The target is [ribosomal protein bS18]-alanine N-acetyltransferase from Cellvibrionales.

Target sequence, possibly a single domain: MNLDHVSIRPMSLIDINEVSYIEKIATPYPWRKEQFTDSHKKHTCLIMAIGSSIIGYVIYNTVVDDAEVINIAIHPEYQHNGYGRYLLEYLISILPKSTKRFFLEVRVTNTNAIYLYEDIGFVAICERKNYYCSASKTEDAILMALEL

Starting minibinder sequence: MPRRELDREEFYEDLRQLRIEIRMDGRLTADEVIALALDIAGSYEGLDDEAREGFNQYLNYLLEIVEDQASGRRPFAR

Structure prediction before any mutation:
């Protein structure tokens, strides 16, 4: 992993087209662009870039002494190279000192992400069967938490 | 039944459990979530100013989850 040109910075509105493109190629269930603009208003949004090219992003929220990842993705060409771990560890390092628990939700079929989260120290706290039940389509998810 | 003395860790744990229930039951309405959150707060004796502010912040957060789910798509963490 070459860090010479890696930067993490606040997401701006002009980044959202490129972020939305990465979202579409990184997951079979991408957010719509409007969800990124909504989160930009409500949440903290960071991008990770090499030079001028965005290679990943994270959207998170803090509430009292809790934090949660709302969305996180790494561009497919940069996956499995440690960038996801780097971005998540960076986020953990900048959370308010009062933060006691950090949550995320992950699809049960995303085994690579689950391994990463477990390796960082997240523990599964519940499994969500049939979480979205519309027109007989459902996706199971795992809620995971990291004690800080 | 007597109300519990305020314990902040227990209070926020109750609110976290409600968060889990909202995510598990994608059909809870804003009014139902408000009622459940107020029941939690009402089970404690005397919320101080800090706990009231934390409750307000947490309730707003829960209502954002309800609104997101009502839009027909649920966010997933990766």
């Amino acid at each position: 992993m070459n860090l010479d040109h890696v930067s993490i910075r606040p997401m701006s509105l002009i980044d959202i087209n490129e972020v939305s493109y990465i979202e579409k190629i990184a997951t079979p269930y991408p957010w719509r662009k409007e969800q990124f603009t909504d989160s930009h208003k409500k949440h903290t949004c960071l991008i990770m870039a090499i030079g001028s090219s965005i290679i990943g992003y994270v959207i998170y929220n803090t509430v009292v002494d809790d934090a949660e990842v709302i969305n996180i993705a790494i561009h497919p060409e940069y996956q499995h190279n440690g960038y996801g771990r780097y971005l998540l560890e960076y986020l953990i390092s900048i959370l308010p000192k009062s933060t006691k628990r950090f949550f995320l939700e992950v699809r049960v079929t995303n085994t690579n992400a689950i391994y990463l989260y477990e390796d960082i120290g997240f523990v599964a706290i519940c499994e969500r069967k049939n979480y979205y039940c519309s027109a007989s389509k459902t996706e199971d998810a795992i809620l995971m938490a990291l004690e800080l | 039944m007597p109300r519990r003395e305020l314990d902040r860790e227990e209070f926020y744990e109750d609110l976290r459990q409600l968060r889990i229930e909202i995510r598990m039951d994608g059909r809870l309405t804003a009014d139902e979530v408000i009622a459940l959150a107020l029941d939690i707060a009402g089970s404690y004796e005397g919320l101080d100013d800090e706990a009231r502010e934390g409750f307000n912040q947490y309730l707003n957060y829960l209502l954002e989850i309800v609104e997101d789910q009502a839009s027909g798509r649920r966010p997933f963490a990766r």

All structures and outcomes here are computed predictions, and none has been measured experimentally.

## Trial 1: R19F and R73T

Does a binder with the replacements R19F and R73T bind better than the starting design?

Prediction: Yes, it is the better binder, and becomes the incumbent, the best design so far. Binder position 19 trades a salt bridge with target E68 for packing against target F103. Binder T73 removes a positive charge near target R32 and forms a backbone hydrogen bond with target Q35. Aromatic packing or reduced repulsion could each help, but their effects cannot be separated.

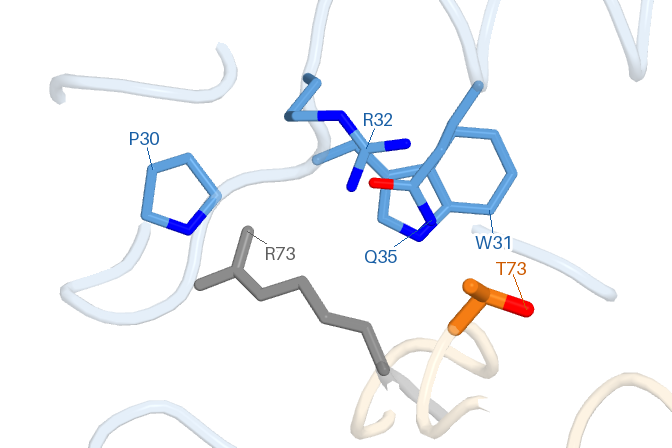
R73T beside target P30, W31, R32 and Q35, with the old side chain gray, the new one orange and target residues blue. Each close-up shows one of several predicted models, with close polar atoms joined by dashes; a bond that most other predictions lack is treated as absent in the text.

## Trial 2: T73W

Would you estimate that T73W improves, impairs or maintains binding?

Prediction: It likely improves binding, and is kept. The binder exchanges its backbone hydrogen bond to target Q35 for packing against E34 and Q35. The broad indole ring probably covers this target helix better than threonine can.

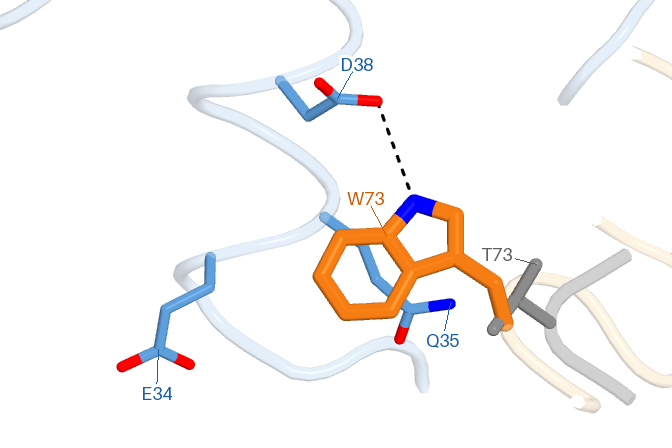
T73W beside target E34, Q35 and D38.

## Trial 3: Y61H

Is Y61H harmful or helpful to the complex?

Prediction: Harmful, so the incumbent stays. Like tyrosine, histidine touches target V63 and hydrogen-bonds to target E68, but it loses contact with target N61. The smaller ring may fill this site less well.

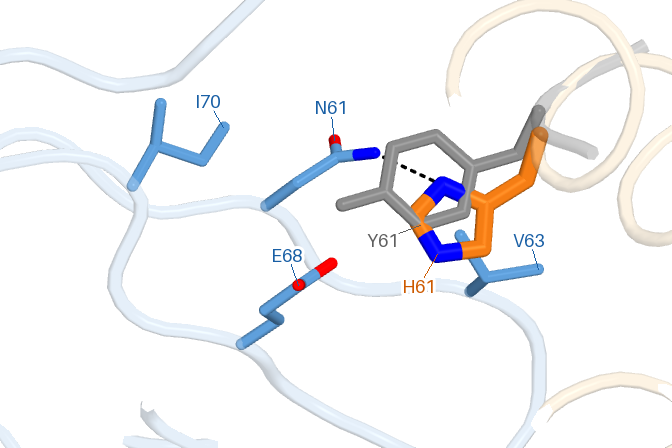
Y61H with target N61, V63, E68 and I70.

## Trial 4: R23L and E64I

Does the version with R23L and E64I bind better than the incumbent?

Prediction: No, it is a poorer binder, and both replacements are dropped. Binder L23 rests against target L143, giving up a salt bridge with target E68 and a backbone hydrogen bond with target R128. Binder I64 loses the hydrogen bond and packing with target H43 and only grazes target K42. Lost polar contacts at either position could be responsible, despite new salt bridges elsewhere.

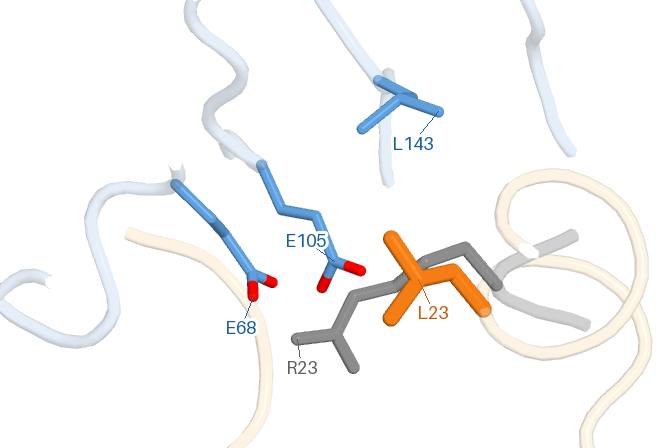
R23L near target E68, E105 and L143.

## Trial 5: R74D

Should R74D improve, impair or maintain binding?

Prediction: It likely impairs binding severely, and is discarded. The arginine only brushes target W31 and Q35, and aspartate brushes Q35 alone, so direct contacts explain little. The binder shifts on the target, however, and its R78 loses a backbone hydrogen bond to target N110. Reversing the charge may unsettle the binder's terminal loop.

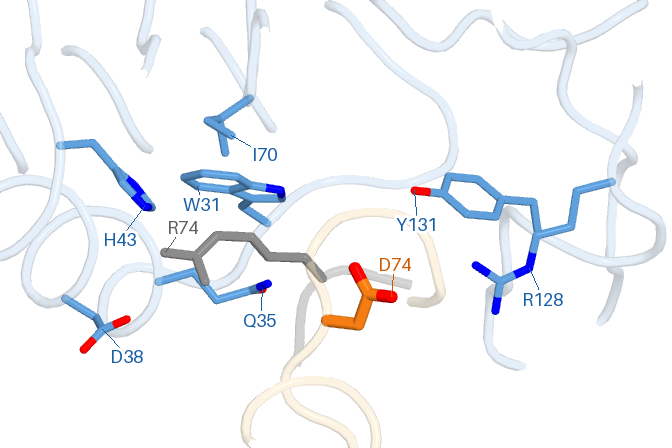
R74D amid target residues including W31, Q35, D38 and Y131.

## Trial 6: M24L

Does M24L harm or help the complex?

Prediction: Neither; it is roughly neutral, and the binder retains M24. Methionine lies against target C126, whereas leucine finds no lasting partner. New packing of binder R23 against target L143, and binder W73 against target R32, may compensate.

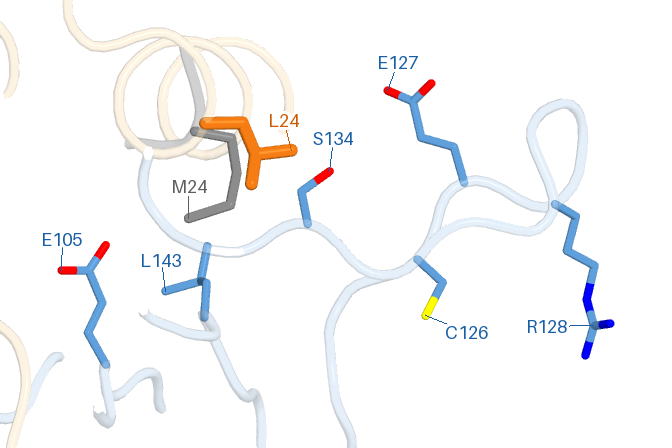
M24L near target residues including C126, R128 and L143.

## Trial 7: Y61S

Is the Y61S version a better binder than the incumbent?

Prediction: No, it is a far poorer binder, and is set aside. Serine still touches target V63 but loses both the packing with target N61 and the hydrogen bond to target E68. Histidine keeps that bond and suffers less, suggesting that reaching the glutamate matters.

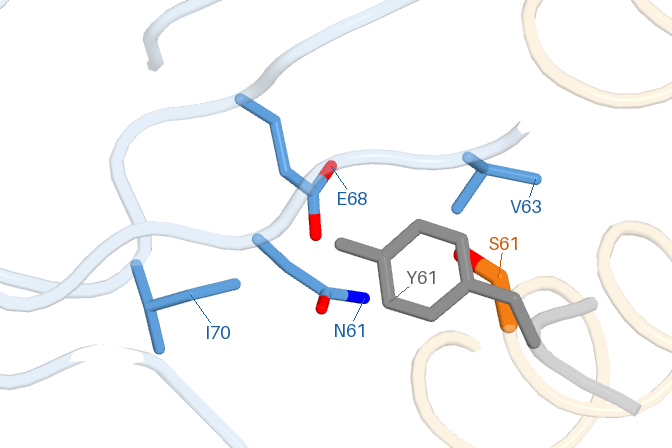
Y61S with target N61, V63, E68 and I70.

## Trial 8: Q57E

Do you expect Q57E to improve, impair or maintain binding?

Prediction: It likely improves binding, and joins the incumbent. Glutamine only skims target V63 and V64, while glutamate packs against both and hydrogen-bonds to the V64 backbone. A carboxylate is a good acceptor for a backbone NH, which may secure this target loop against the binder's third helix.

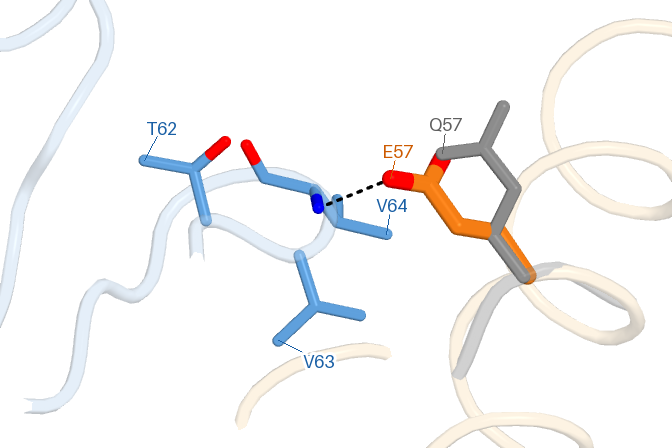
Q57E beside target T62, V63 and V64.

## Trial 9: S71R

Is S71R harmful or helpful at the interface?

Prediction: Helpful, and it is carried forward. Serine has no stable target contact, and arginine only just reaches target D38. The benefit may be indirect: binder D68 gains a salt bridge with target K42, binder F76 a backbone hydrogen bond with target I70, and binder R78 packing with target A73.

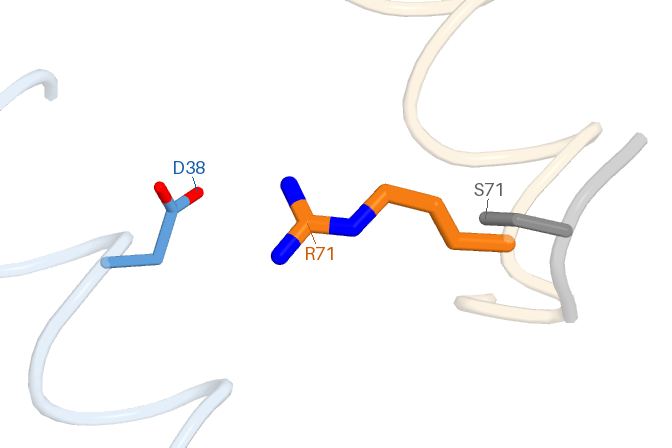
S71R near target D38.

## Trial 10: Y58E

Does Y58E make a better binder than the incumbent?

Prediction: No, it makes a much poorer one, so tyrosine stays. The ring packs against target V63 and V64 while its hydroxyl bonds to target D66. Glutamate keeps only the V63 packing and brings a negative charge near that aspartate, probably repelling it. Binder E57 also loses its hydrogen bond to target V64.

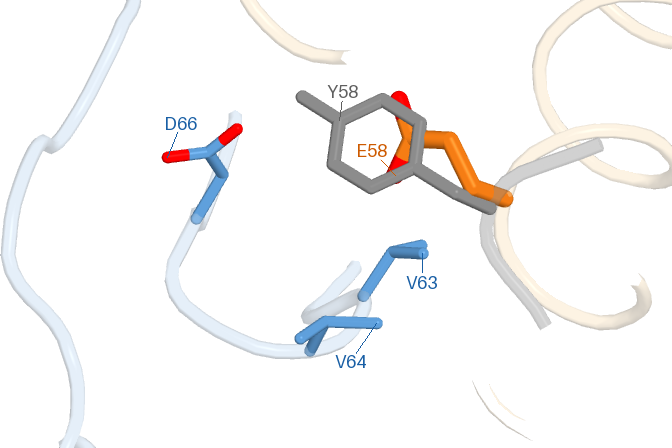
Y58E with target V63, V64 and D66.

## Trial 11: W73Y

By your estimate, does W73Y improve, impair or maintain binding?

Prediction: It likely maintains binding, leaving the incumbent unchanged. Tyrosine loses contact with target E34 but still covers target Q35 and D38. Either aromatic ring seems adequate here.

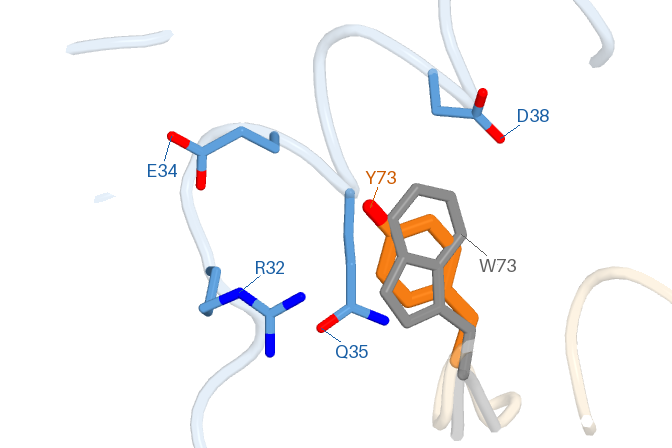
W73Y beside target R32, E34, Q35 and D38.

## Trial 12: R16N and R78P

Are R16N and R78P together harmful or helpful to the complex?

Prediction: Very harmful, and neither is kept. Binder N16 still touches target R101 and F103, but a hydrogen bond to target D66 replaces salt bridges with D65 and D66. Binder P78 trades packing against target I72 and A73 for a backbone hydrogen bond to target N110. Salt bridges from binder E9 and E13 to target K100 and R101 also disappear. Lost charge pairing is a plausible cause, though neither replacement is tested alone.

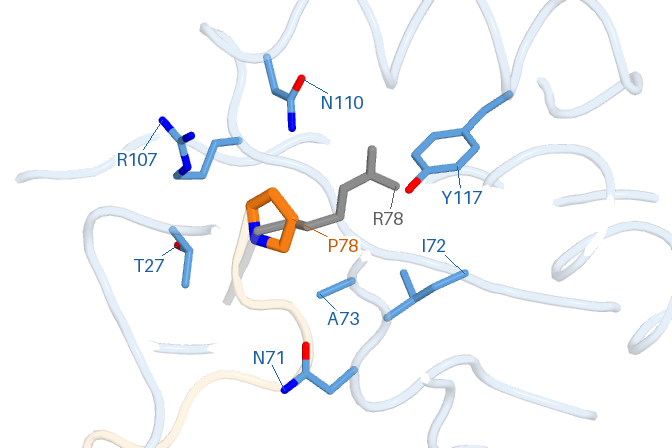
R78P among target residues including I72, A73 and N110.

## Trial 13: Y61R

Does the Y61R version bind better than the incumbent?

Prediction: No, they are on par, and tyrosine remains. Arginine loses contact with target N61 but keeps target V63, and turns the hydrogen bond with target E68 into a salt bridge. A long side chain that engages this glutamate can apparently stand in for the ring.

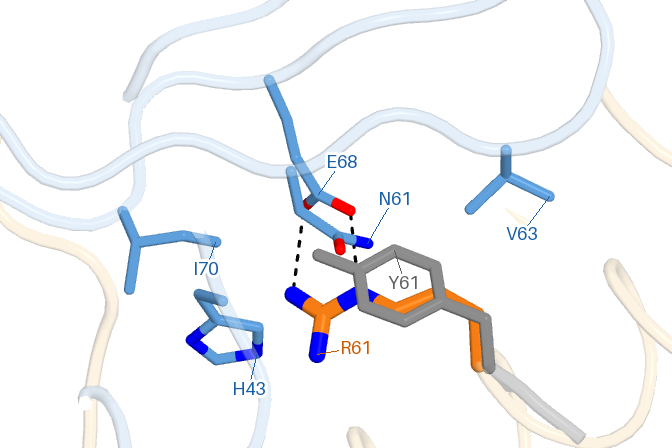
Y61R with target H43, N61, V63, E68 and I70.

## Trial 14: Y61R and A77M

Would Y61R combined with A77M improve, impair or maintain binding?

Prediction: The pair likely impairs binding, and is dropped. Binder R61 again touches target V63 and pairs with target E68. Binder A77 has no persistent contact, and methionine merely grazes target R107, while binder E64 and D68 lose their contacts with target K42. Since Y61R alone is neutral, A77M appears responsible in this combination, though its own contacts do not show why.

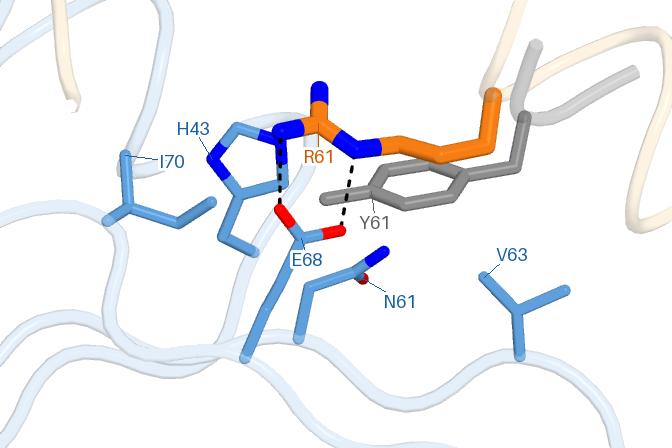
Y61R near target H43, N61, V63, E68 and I70.

## Trial 15: Y12W

Does Y12W harm or help the complex?

Prediction: Neither; it is about neutral, and is not adopted. Tryptophan preserves tyrosine's packing against target V64 and adds target D65. The extra ring surface seems to offer little beside this charged loop residue.

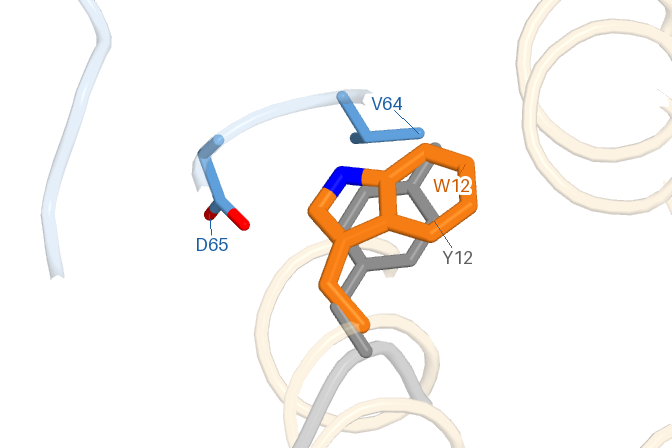
Y12W beside target V64 and D65.

## Trial 16: W73G

Is the W73G version a better binder than the incumbent?

Prediction: No, it is far poorer, so tryptophan stays. Glycine loses the packing against target E34, Q35 and D38, and binder M24, E57 and E64 also shed contacts. Together with the threonine and tyrosine results, this suggests that a large ring anchors the loop. Glycine's flexibility may add to the cost.

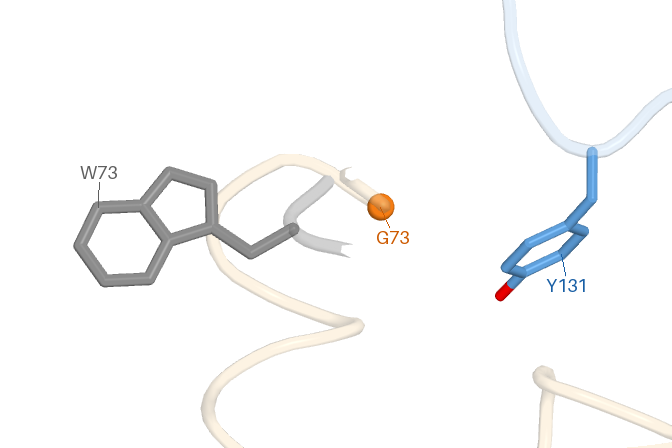
W73G with target Y131, the old binder laid onto the new pose.

## Trial 17: R78Q

Would you expect R78Q to improve, impair or maintain binding?

Prediction: It likely maintains binding, and the incumbent stands. Arginine packs against target I72 and A73. Glutamine touches target T27 and A73 and hydrogen-bonds with the backbones of target A26 and I72, so a positive charge seems dispensable here.

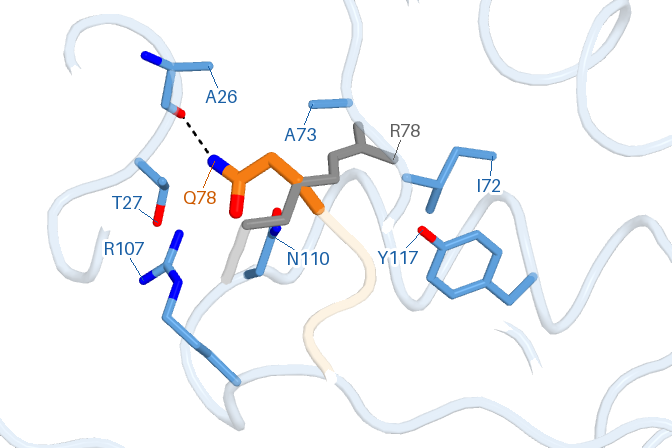
R78Q among target residues including A26, T27, I72 and A73.

## Trial 18: F76Q

Is F76Q harmful or helpful to the complex?

Prediction: Helpful, and it is kept. Glutamine preserves the backbone hydrogen bond with target I70, adds a hydrogen bond to target R107, and packs against target R107 and Y132. Its amide probably suits these polar neighbours better than a phenyl ring. Binder R74 and R78 also gain hydrogen bonds to the target backbone.

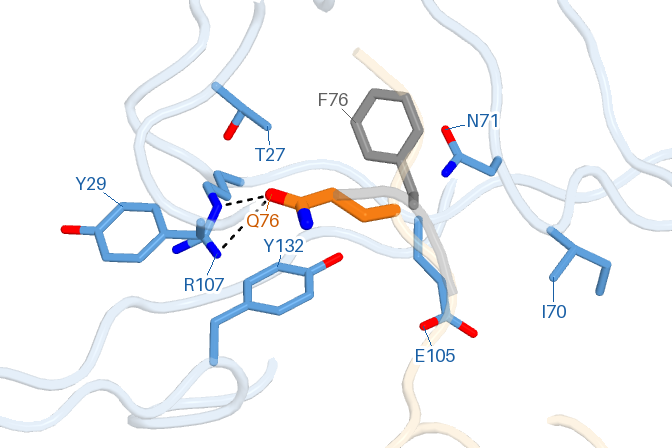
F76Q among target residues including I70, R107 and Y132.

## What the target wants from a binder

The best design overall carries R19F, Q57E, S71R, R73W and F76Q, and is predicted to bind far better than the starting design.

Final sequence: MPRRELDREEFYEDLRQLFIEIRMDGRLTADEVIALALDIAGSYEGLDDEAREGFNEYLNYLLEIVEDQARGWRPQAR

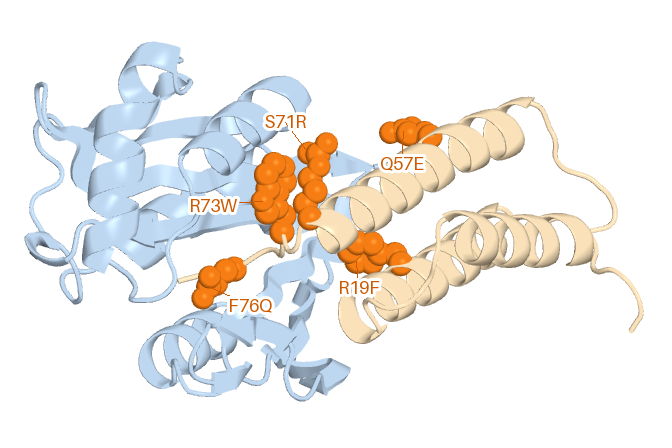
The whole final complex, with the target pale blue, the binder pale orange and side chains that differ from the start as orange spheres.

On the binder's first helix, the predictions favor hydrophobic packing flanked by charge pairs. Binder F19 and I20 cover target F103, binder R16 pairs with target D65 and D66, and binder R23 with target E68 and E105. The evidence for positions 16, 19 and 23 comes only from paired replacements.

On the third helix, they favor glutamate at 57 and tyrosine at 58 against target V63 and V64. Binder position 61 suits tyrosine or arginine, both long enough to span target V63 and E68. Arginine is preferred at binder position 71, perhaps for indirect reasons.

In the terminal loop, they favor tryptophan or tyrosine at 73, arginine at 74 and glutamine at 76, with the binder's backbone hydrogen-bonded to the target's strands. Binder positions 12, 24 and 78 tolerate tryptophan, leucine and glutamine respectively, without predicted gain.

The predictions argue against acidic residues at binder positions 58 and 74, smaller side chains at 61 and 73, and probably methionine at 77. They also disfavor the paired replacements that strip charge from binder positions 16 and 78, or 23 and 64.